The target is an RNase H type-1 domain-containing protein from Linum, the flax genus.

Target sequence: MISWQRPPTDWFCLNTDGSVAGAQGSTAGGVIRDEAGRFVRAFSANLGAGSITYAELAGIAFGLRLAWDEGCRKVKVQTDSATAAQLIHDATPGHIHFVQVATIRELLAREWEVQIDHVFREGNVVADYLASVGYSLPVGVHVFENPSPLLSRWLYFDLLGVQTPRSVII

Starting binder sequence: SLEELEDIVMDIAEEIIELIKARPKNEGAKEIARRFYEAVRKFLRALAKARGAGDDPEAEKFYEEFRRELRKLLEEIRRVR

Structures and outcomes alike were computed, not measured: each call on binding is a prediction that rests on how a modelled interface was judged.

Variant 1: E27L/Y37W/R45Y

All three changes were in the binder's second helix. E27, near its start, made only slight contact with the target's M1. Y37 lay against V125 and W154 of the target, and R45 hydrogen-bonded to the target's S19.

Basically, E27L/Y37W/R45Y was predicted to push binding sharply downward, so the starting design remained the best design so far. The model could not place this variant reliably, which leaves no new contacts to read. One possible factor is that R45Y removed a long, charged side chain from beside S19, but the three changes came together and cannot be separated.

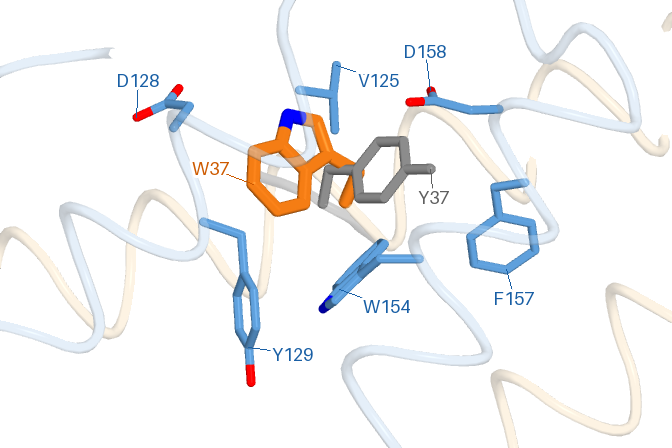
Y37W near the target's V125, Y129 and W154, with the old side chain in gray, the new one in orange and target residues in blue. Throughout, dashed lines are the polar contacts of just the one model drawn; a bond that most other predictions lack is treated as absent in the text.

Variant 2: I16F/V40M/K49H

I16, in helix 1, packed on the target's F157. In helix 2, V40 sat against W154 and K49 lay along Q24.

Given I16F/V40M/K49H, the model expected greatly diminished binding, and the starting design was kept. Again the predicted complex was too uncertain to show what F16, M40 or H49 touched. Phenylalanine and methionine are both larger than the side chains they replaced, so crowding is a possible reason, though no contacts confirm it.

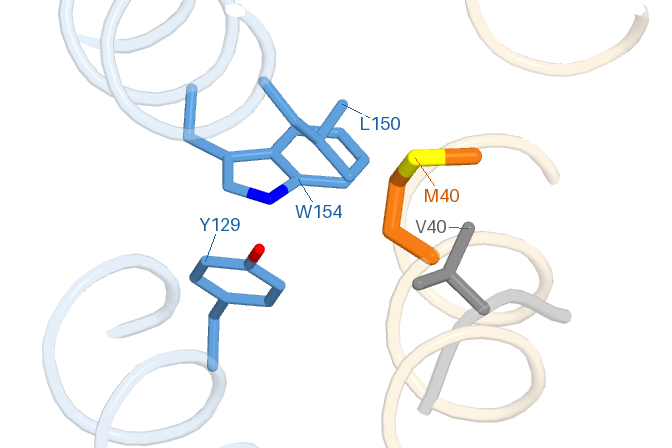
V40M beside the target's Y129, L150 and W154, with the variant laid onto the earlier design's pose.

Variant 3: E14S/F36W

E14, in helix 1, formed a salt bridge with the target's R153. F36, in helix 2, packed on W154 and F157, both aromatic residues of the target.

With E14S/F36W applied, binding to the target was presumably much reduced, and the starting design still stood. No dependable arrangement came out of the modelling, so the new contacts are unknown. Serine carries no charge and cannot form a salt bridge with R153, which may have contributed. F36W kept an aromatic ring but made it bigger, and its share of the loss is unclear.

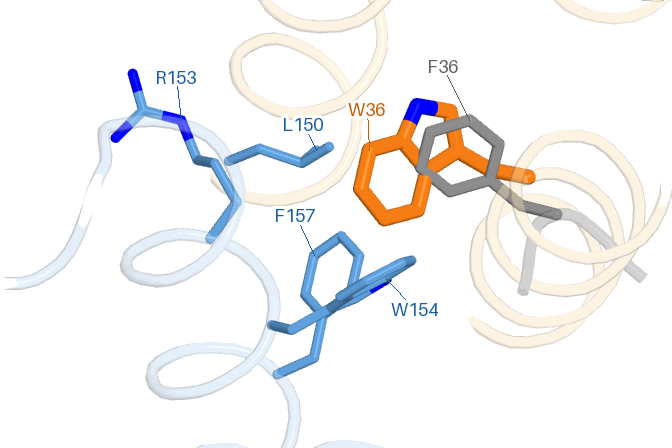
F36W near the target's L150, W154 and F157.

Variant 4: M10Y/R45P

M10, in helix 1, covered P149, L150 and R153 of the target. R45, in helix 2, held its hydrogen bond to S19.

For M10Y/R45P, the predicted outcome was a large loss of affinity, and the best design so far was unchanged. The binder's position on the target could not be modelled with confidence. Proline tends to disrupt the middle of a helix, and it also lacks arginine's charge, so R45P is a plausible contributor. M10Y was made at the same time, however, and may have done harm of its own.

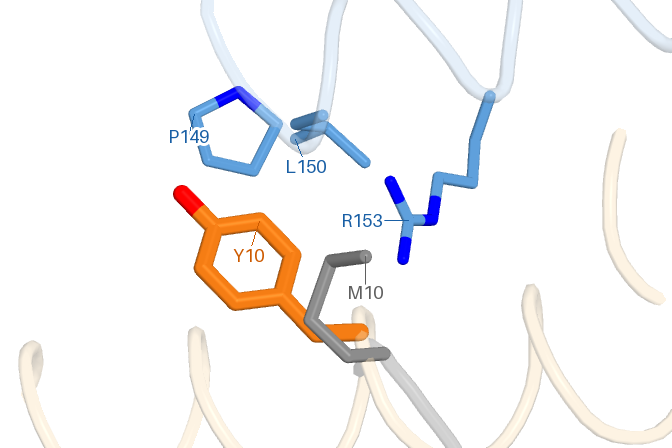
M10Y near the target's P149, L150 and R153.

Variant 5: M10K/A13D/E38Y

M10 again started from its contacts with P149, L150 and R153. A13, one turn further along helix 1, packed on R153. E38, in helix 2, formed a salt bridge with the target's R121.

Engineered into the best design so far, M10K/A13D/E38Y was predicted to loosen binding markedly, so the starting design was retained. The model gave no trustworthy view of the new side chains. M10K placed a positive charge near the positively charged R153, and this probably suited the site less well than methionine did. How much A13D and E38Y added cannot be told.

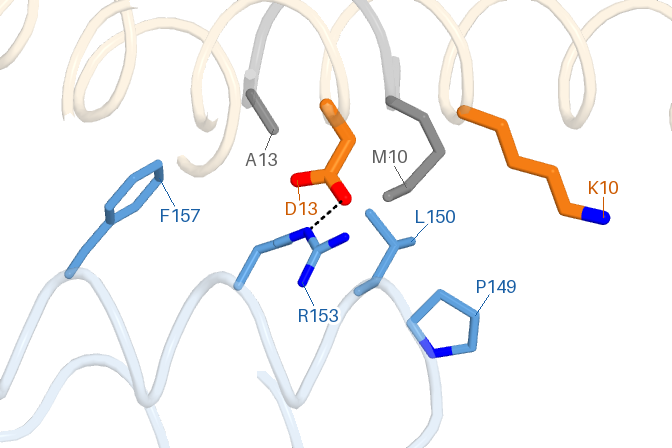
M10K and A13D near the target's P149, L150, R153 and F157.

Variant 6: F36L/Y37H/G52H

These changes were spread along helix 2. F36 packed on W154 and F157, Y37 packed on V125 and W154, and G52 only grazed Q24.

As for F36L/Y37H/G52H, the binder ended up binding better, by prediction, and this variant became the best design so far. L36 kept W154 but not F157. H37 still packed on V125 and W154, added D128, and its side chain hydrogen-bonded to the backbone of V125. H52 packed on A23 and Q24, and its side chain hydrogen-bonded to the backbone of A23. Elsewhere, I17 gained contact with R153 and V40 with Y129. The new polar contacts from the two histidines probably helped, though the changes were not tested singly.

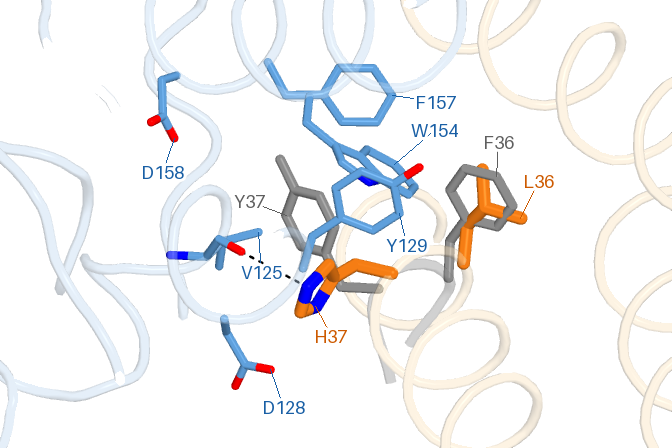
F36L and Y37H near the target's V125, D128, W154 and F157.

Variant 7: E14D/E60R

E14 both packed on R153 and formed a salt bridge with it. E60, in helix 3, had no steady contact with the target.

Basically, E14D/E60R was predicted to push binding upward, and it became the best design so far. D14 kept the salt bridge with R153 but no longer packed on it, and I17 lost its contact with R153 too. R60 still touched nothing steadily. Aspartate keeps glutamate's negative charge on a shorter side chain, which explains why the salt bridge could persist. The contacts do not explain why binding should improve.

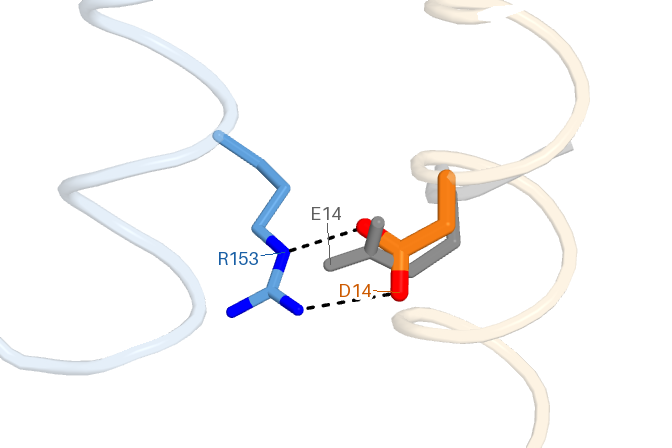
E14D beside the target's R153.

Variant 8: G28E/A33Y

G28, early in helix 2, had no steady contact with the target. A33, further along the same helix, packed on F157 and V162.

Given G28E/A33Y, the model expected essentially unaltered binding, so the variant was not carried forward. E28 remained without steady contact. Y33 kept F157 and V162 and added W154, while A13 reached F157 and H37 packed on D128. Against that, I20 lost L160, and H37 lost both its packing on W154 and its hydrogen bond to the backbone of V125. The extra aromatic contact was probably offset by these losses.

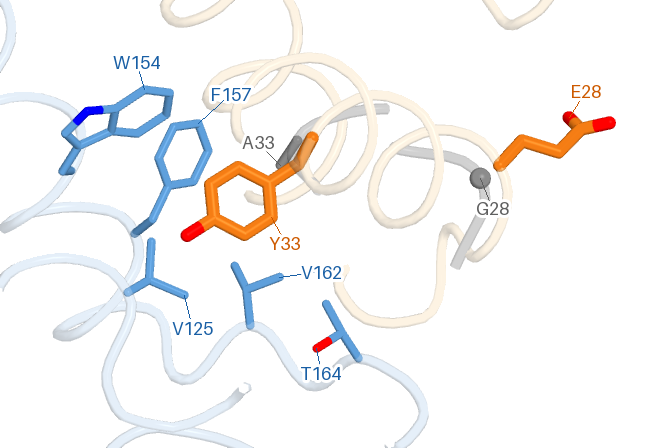
G28E and A33Y, with the target's W154, F157 and V162 among the residues drawn.

Variant 9: K30R/L36Q

K30, in helix 2, packed on the target's V162. L36, the leucine brought in earlier, packed on W154.

With K30R/L36Q applied, binding to the target was presumably reduced, and the previous best was kept. R30 exchanged its packing on V162 for a side-chain hydrogen bond to the backbone of G161. Q36 still lay against W154. A13 gained F157, but A33 lost V162. Glutamine is more polar than leucine, and so probably a poorer partner for the large face of W154, though K30R may share the blame.

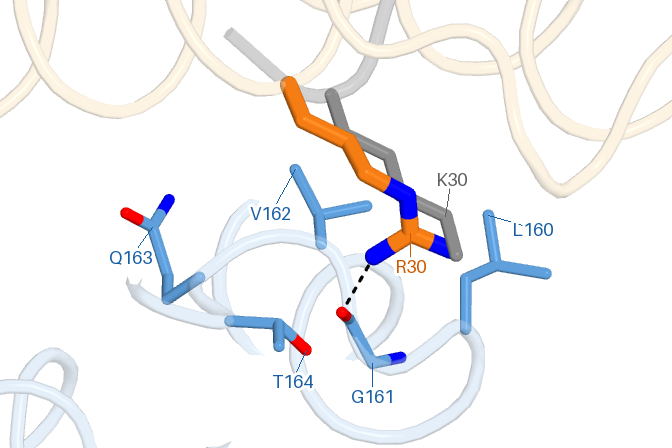
K30R near the target's G161 and V162.

Variant 10: D14G/K30E/R45K

D14 held the salt bridge with R153, and K30 packed on V162. R45 hydrogen-bonded to S19 and S132 and packed on Y135.

For D14G/K30E/R45K, the predicted outcome was a large loss of affinity, and the best design so far did not change. The model did not settle on a reliable complex, so the fate of each contact is unknown. Glycine has no side chain with which to form a salt bridge, which is one likely cost. R45K kept the positive charge, so charge alone may not be enough at position 45, but this variant cannot prove it.

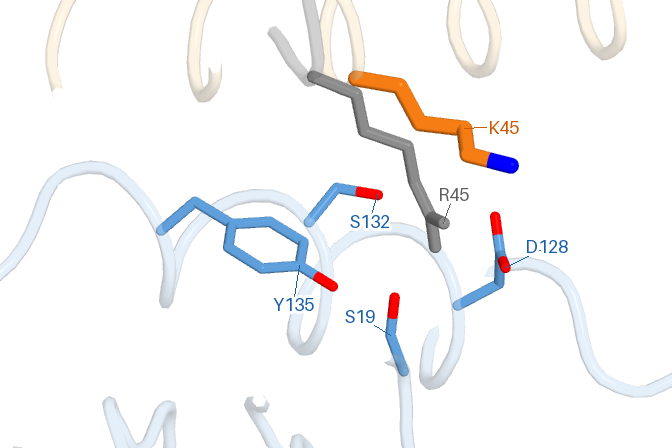
R45K near the target's S19, D128, S132 and Y135, with the variant laid onto the earlier design's pose.

Variant 11: L36S/H37I/H52G

L36 packed on W154. H37 packed on V125 and W154, with its side chain hydrogen-bonded to the backbone of V125. H52 packed on A23 and Q24 and hydrogen-bonded through its side chain to the backbone of A23.

Engineered into the best design so far, L36S/H37I/H52G was predicted to loosen binding a great deal, and it was set aside. The binder moved on the target. S36 had no steady contact, I37 turned to W154, F157 and V162, and G52 merely brushed Q24. R41 gained V125 and L44 gained W154, but A33 lost F157 and V162, and V40 lost Y129. Isoleucine's side chain cannot hydrogen-bond as histidine's can, which probably cost the link to V125.

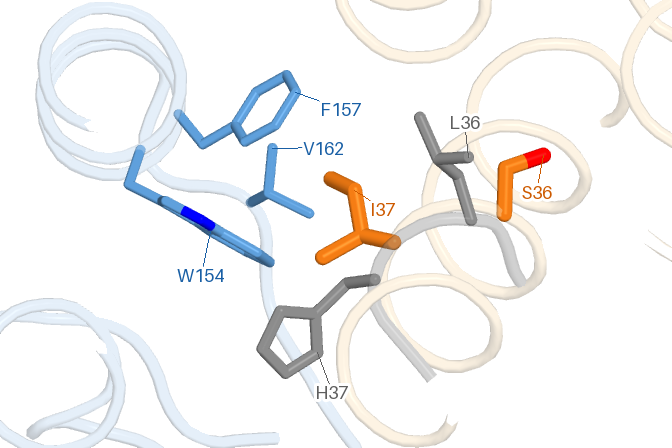
L36S and H37I near the target's W154, F157 and V162, with the old binder laid onto the new pose.

Variant 12: I17R/A48G/K49L

I17, in helix 1, packed on Y156, F157 and L160. In helix 2, A48 packed on Y135, and K49 packed on Q24 while its backbone hydrogen-bonded to the same residue.

As for I17R/A48G/K49L, the binder ended up binding much worse, by prediction, so the earlier best was retained. It also settled in a different position on the target. R17 kept F157 and L160 but not Y156, G48 made only faint contact around S132, and L49 packed on S132 and Y135 instead of Q24. I17R put a charge into a largely hydrophobic patch, a likely penalty, but the change of position blurs the part played by each residue.

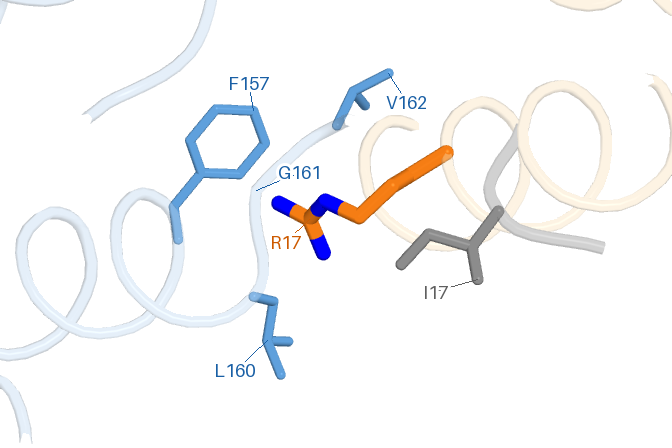
I17R near the target's F157, L160 and V162, with the old binder laid onto the new pose.

Variant 13: I17Q/I20N/A48I

I17 again started from Y156, F157 and L160. I20, one turn along helix 1, packed on L160, and A48 packed on Y135.

Basically, I17Q/I20N/A48I was predicted to push binding sharply downward, and the best design so far stayed in place. Q17 hydrogen-bonded to R153 and packed on R153 and Y156, but gave up F157 and L160. N20 still met L160, and I48 still met Y135, while K49 lost Q24. Polar side chains at positions 17 and 20 probably suited this greasy surface less well than isoleucine. The effect of A48I was not isolated.

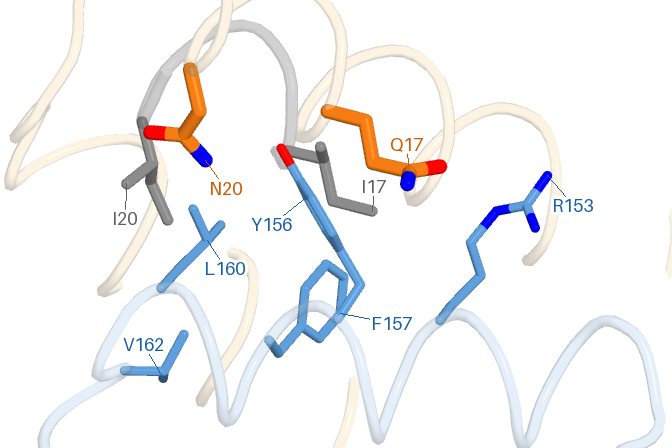
I17Q and I20N near the target's R153, Y156, F157 and L160.

Variant 14: V9L/K30D/L36M

V9, near the start of helix 1, packed on L150. In helix 2, K30 packed on V162 and L36 on W154.

Given V9L/K30D/L36M, the model expected far weaker binding, and nothing was carried forward. The binder shifted on the target. L9 made only marginal contact with L150, D30 had no steady partner, and M36 packed on F157 rather than W154. A33 lost F157 and V162, and H37 lost its hydrogen bond to the backbone of V125. Aspartate is shorter than lysine and lacks its long greasy stretch, which may be why contact with V162 disappeared.

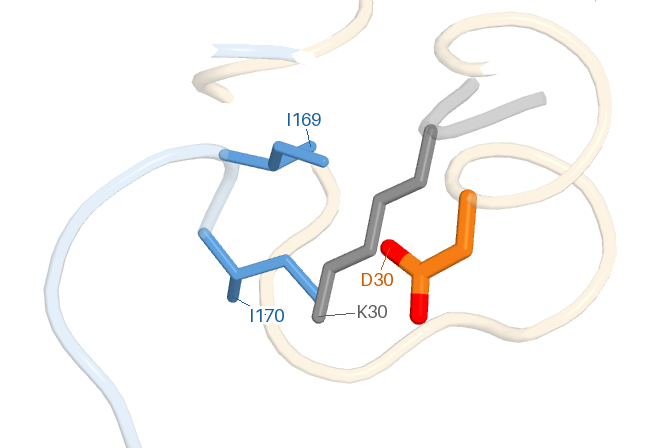
K30D near the target's I169 and I170, with the old binder laid onto the new pose.

Variant 15: M10V/V40T

M10 packed on P149, L150 and R153. V40, in helix 2, packed on Y129 and W154.

With M10V/V40T applied, binding to the target was presumably enhanced, and the variant became the best design so far. V10 kept all of methionine's partners. T40 held W154 but let go of Y129. Around them, V9 gained W154, A13 gained F157 and R45 gained packing on S132. Valine is smaller than methionine but still hydrophobic, which fits its continued contact with P149 and L150. Whether M10V or V40T mattered more is unknown.

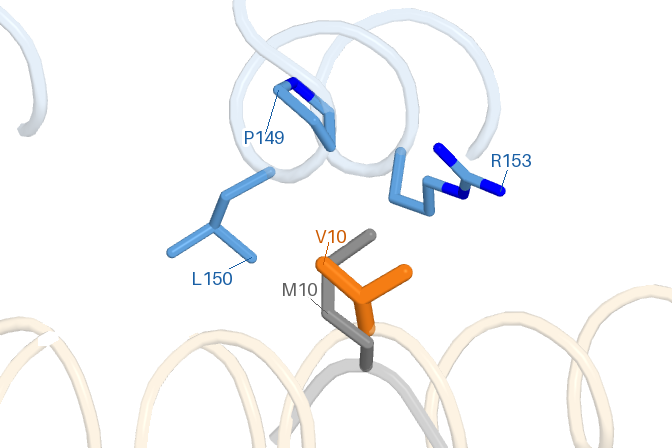
M10V near the target's P149, L150 and R153.

The best design overall

Variant 15 was the best of the series, and was predicted to bind far better than the starting design. It combined M10V, E14D, F36L, Y37H, V40T, G52H and E60R.

Final binder sequence: SLEELEDIVVDIADEIIELIKARPKNEGAKEIARRLHEATRKFLRALAKARHAGDDPEARKFYEEFRRELRKLLEEIRRVR

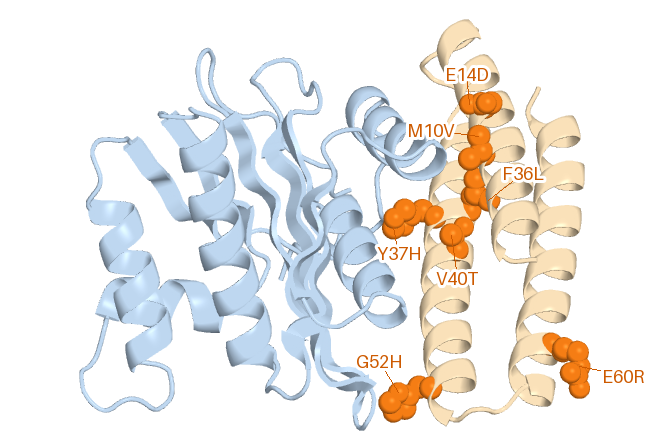
The whole final complex, with the target in pale blue, the binder in pale orange and the side chains that differ from the start as orange spheres.

What this target wants from a binder

The predictions favor a hydrophobic face on helix 1. Positions 9, 10, 16, 17 and 20 meet L150, P149, F157, Y156 and L160, and small or medium greasy side chains served there. Polar or charged replacements at 10, 17 and 20 appeared only in variants predicted to be much worse, as did the larger tyrosine at 10, though always alongside other changes.

Position 14 is best kept acidic, facing R153. Aspartate was carried forward, while serine and glycine appeared only in large predicted losses.

On helix 2, W154 favors leucine at 36 and accepted threonine at 40. Tryptophan, glutamine, serine and methionine at 36 all came with predicted losses. Histidine is favored at 37 and 52, where its side chain can reach the backbones of V125 and A23. Arginine is the safer choice at 45, near S19 and S132, since tyrosine, proline and lysine all accompanied large losses. Lysine is likewise favored at 30, alanine at 48 and lysine at 49. R41, which pairs with D128, was never changed, so its importance is untested.

Positions 28 and 33 looked more tolerant, at least when changed together. The main things to avoid are polar groups against the greasy patch, lost charge pairing at R153 and bulky swaps at 36. Because every variant combined several changes, these remain leanings, not proven rules.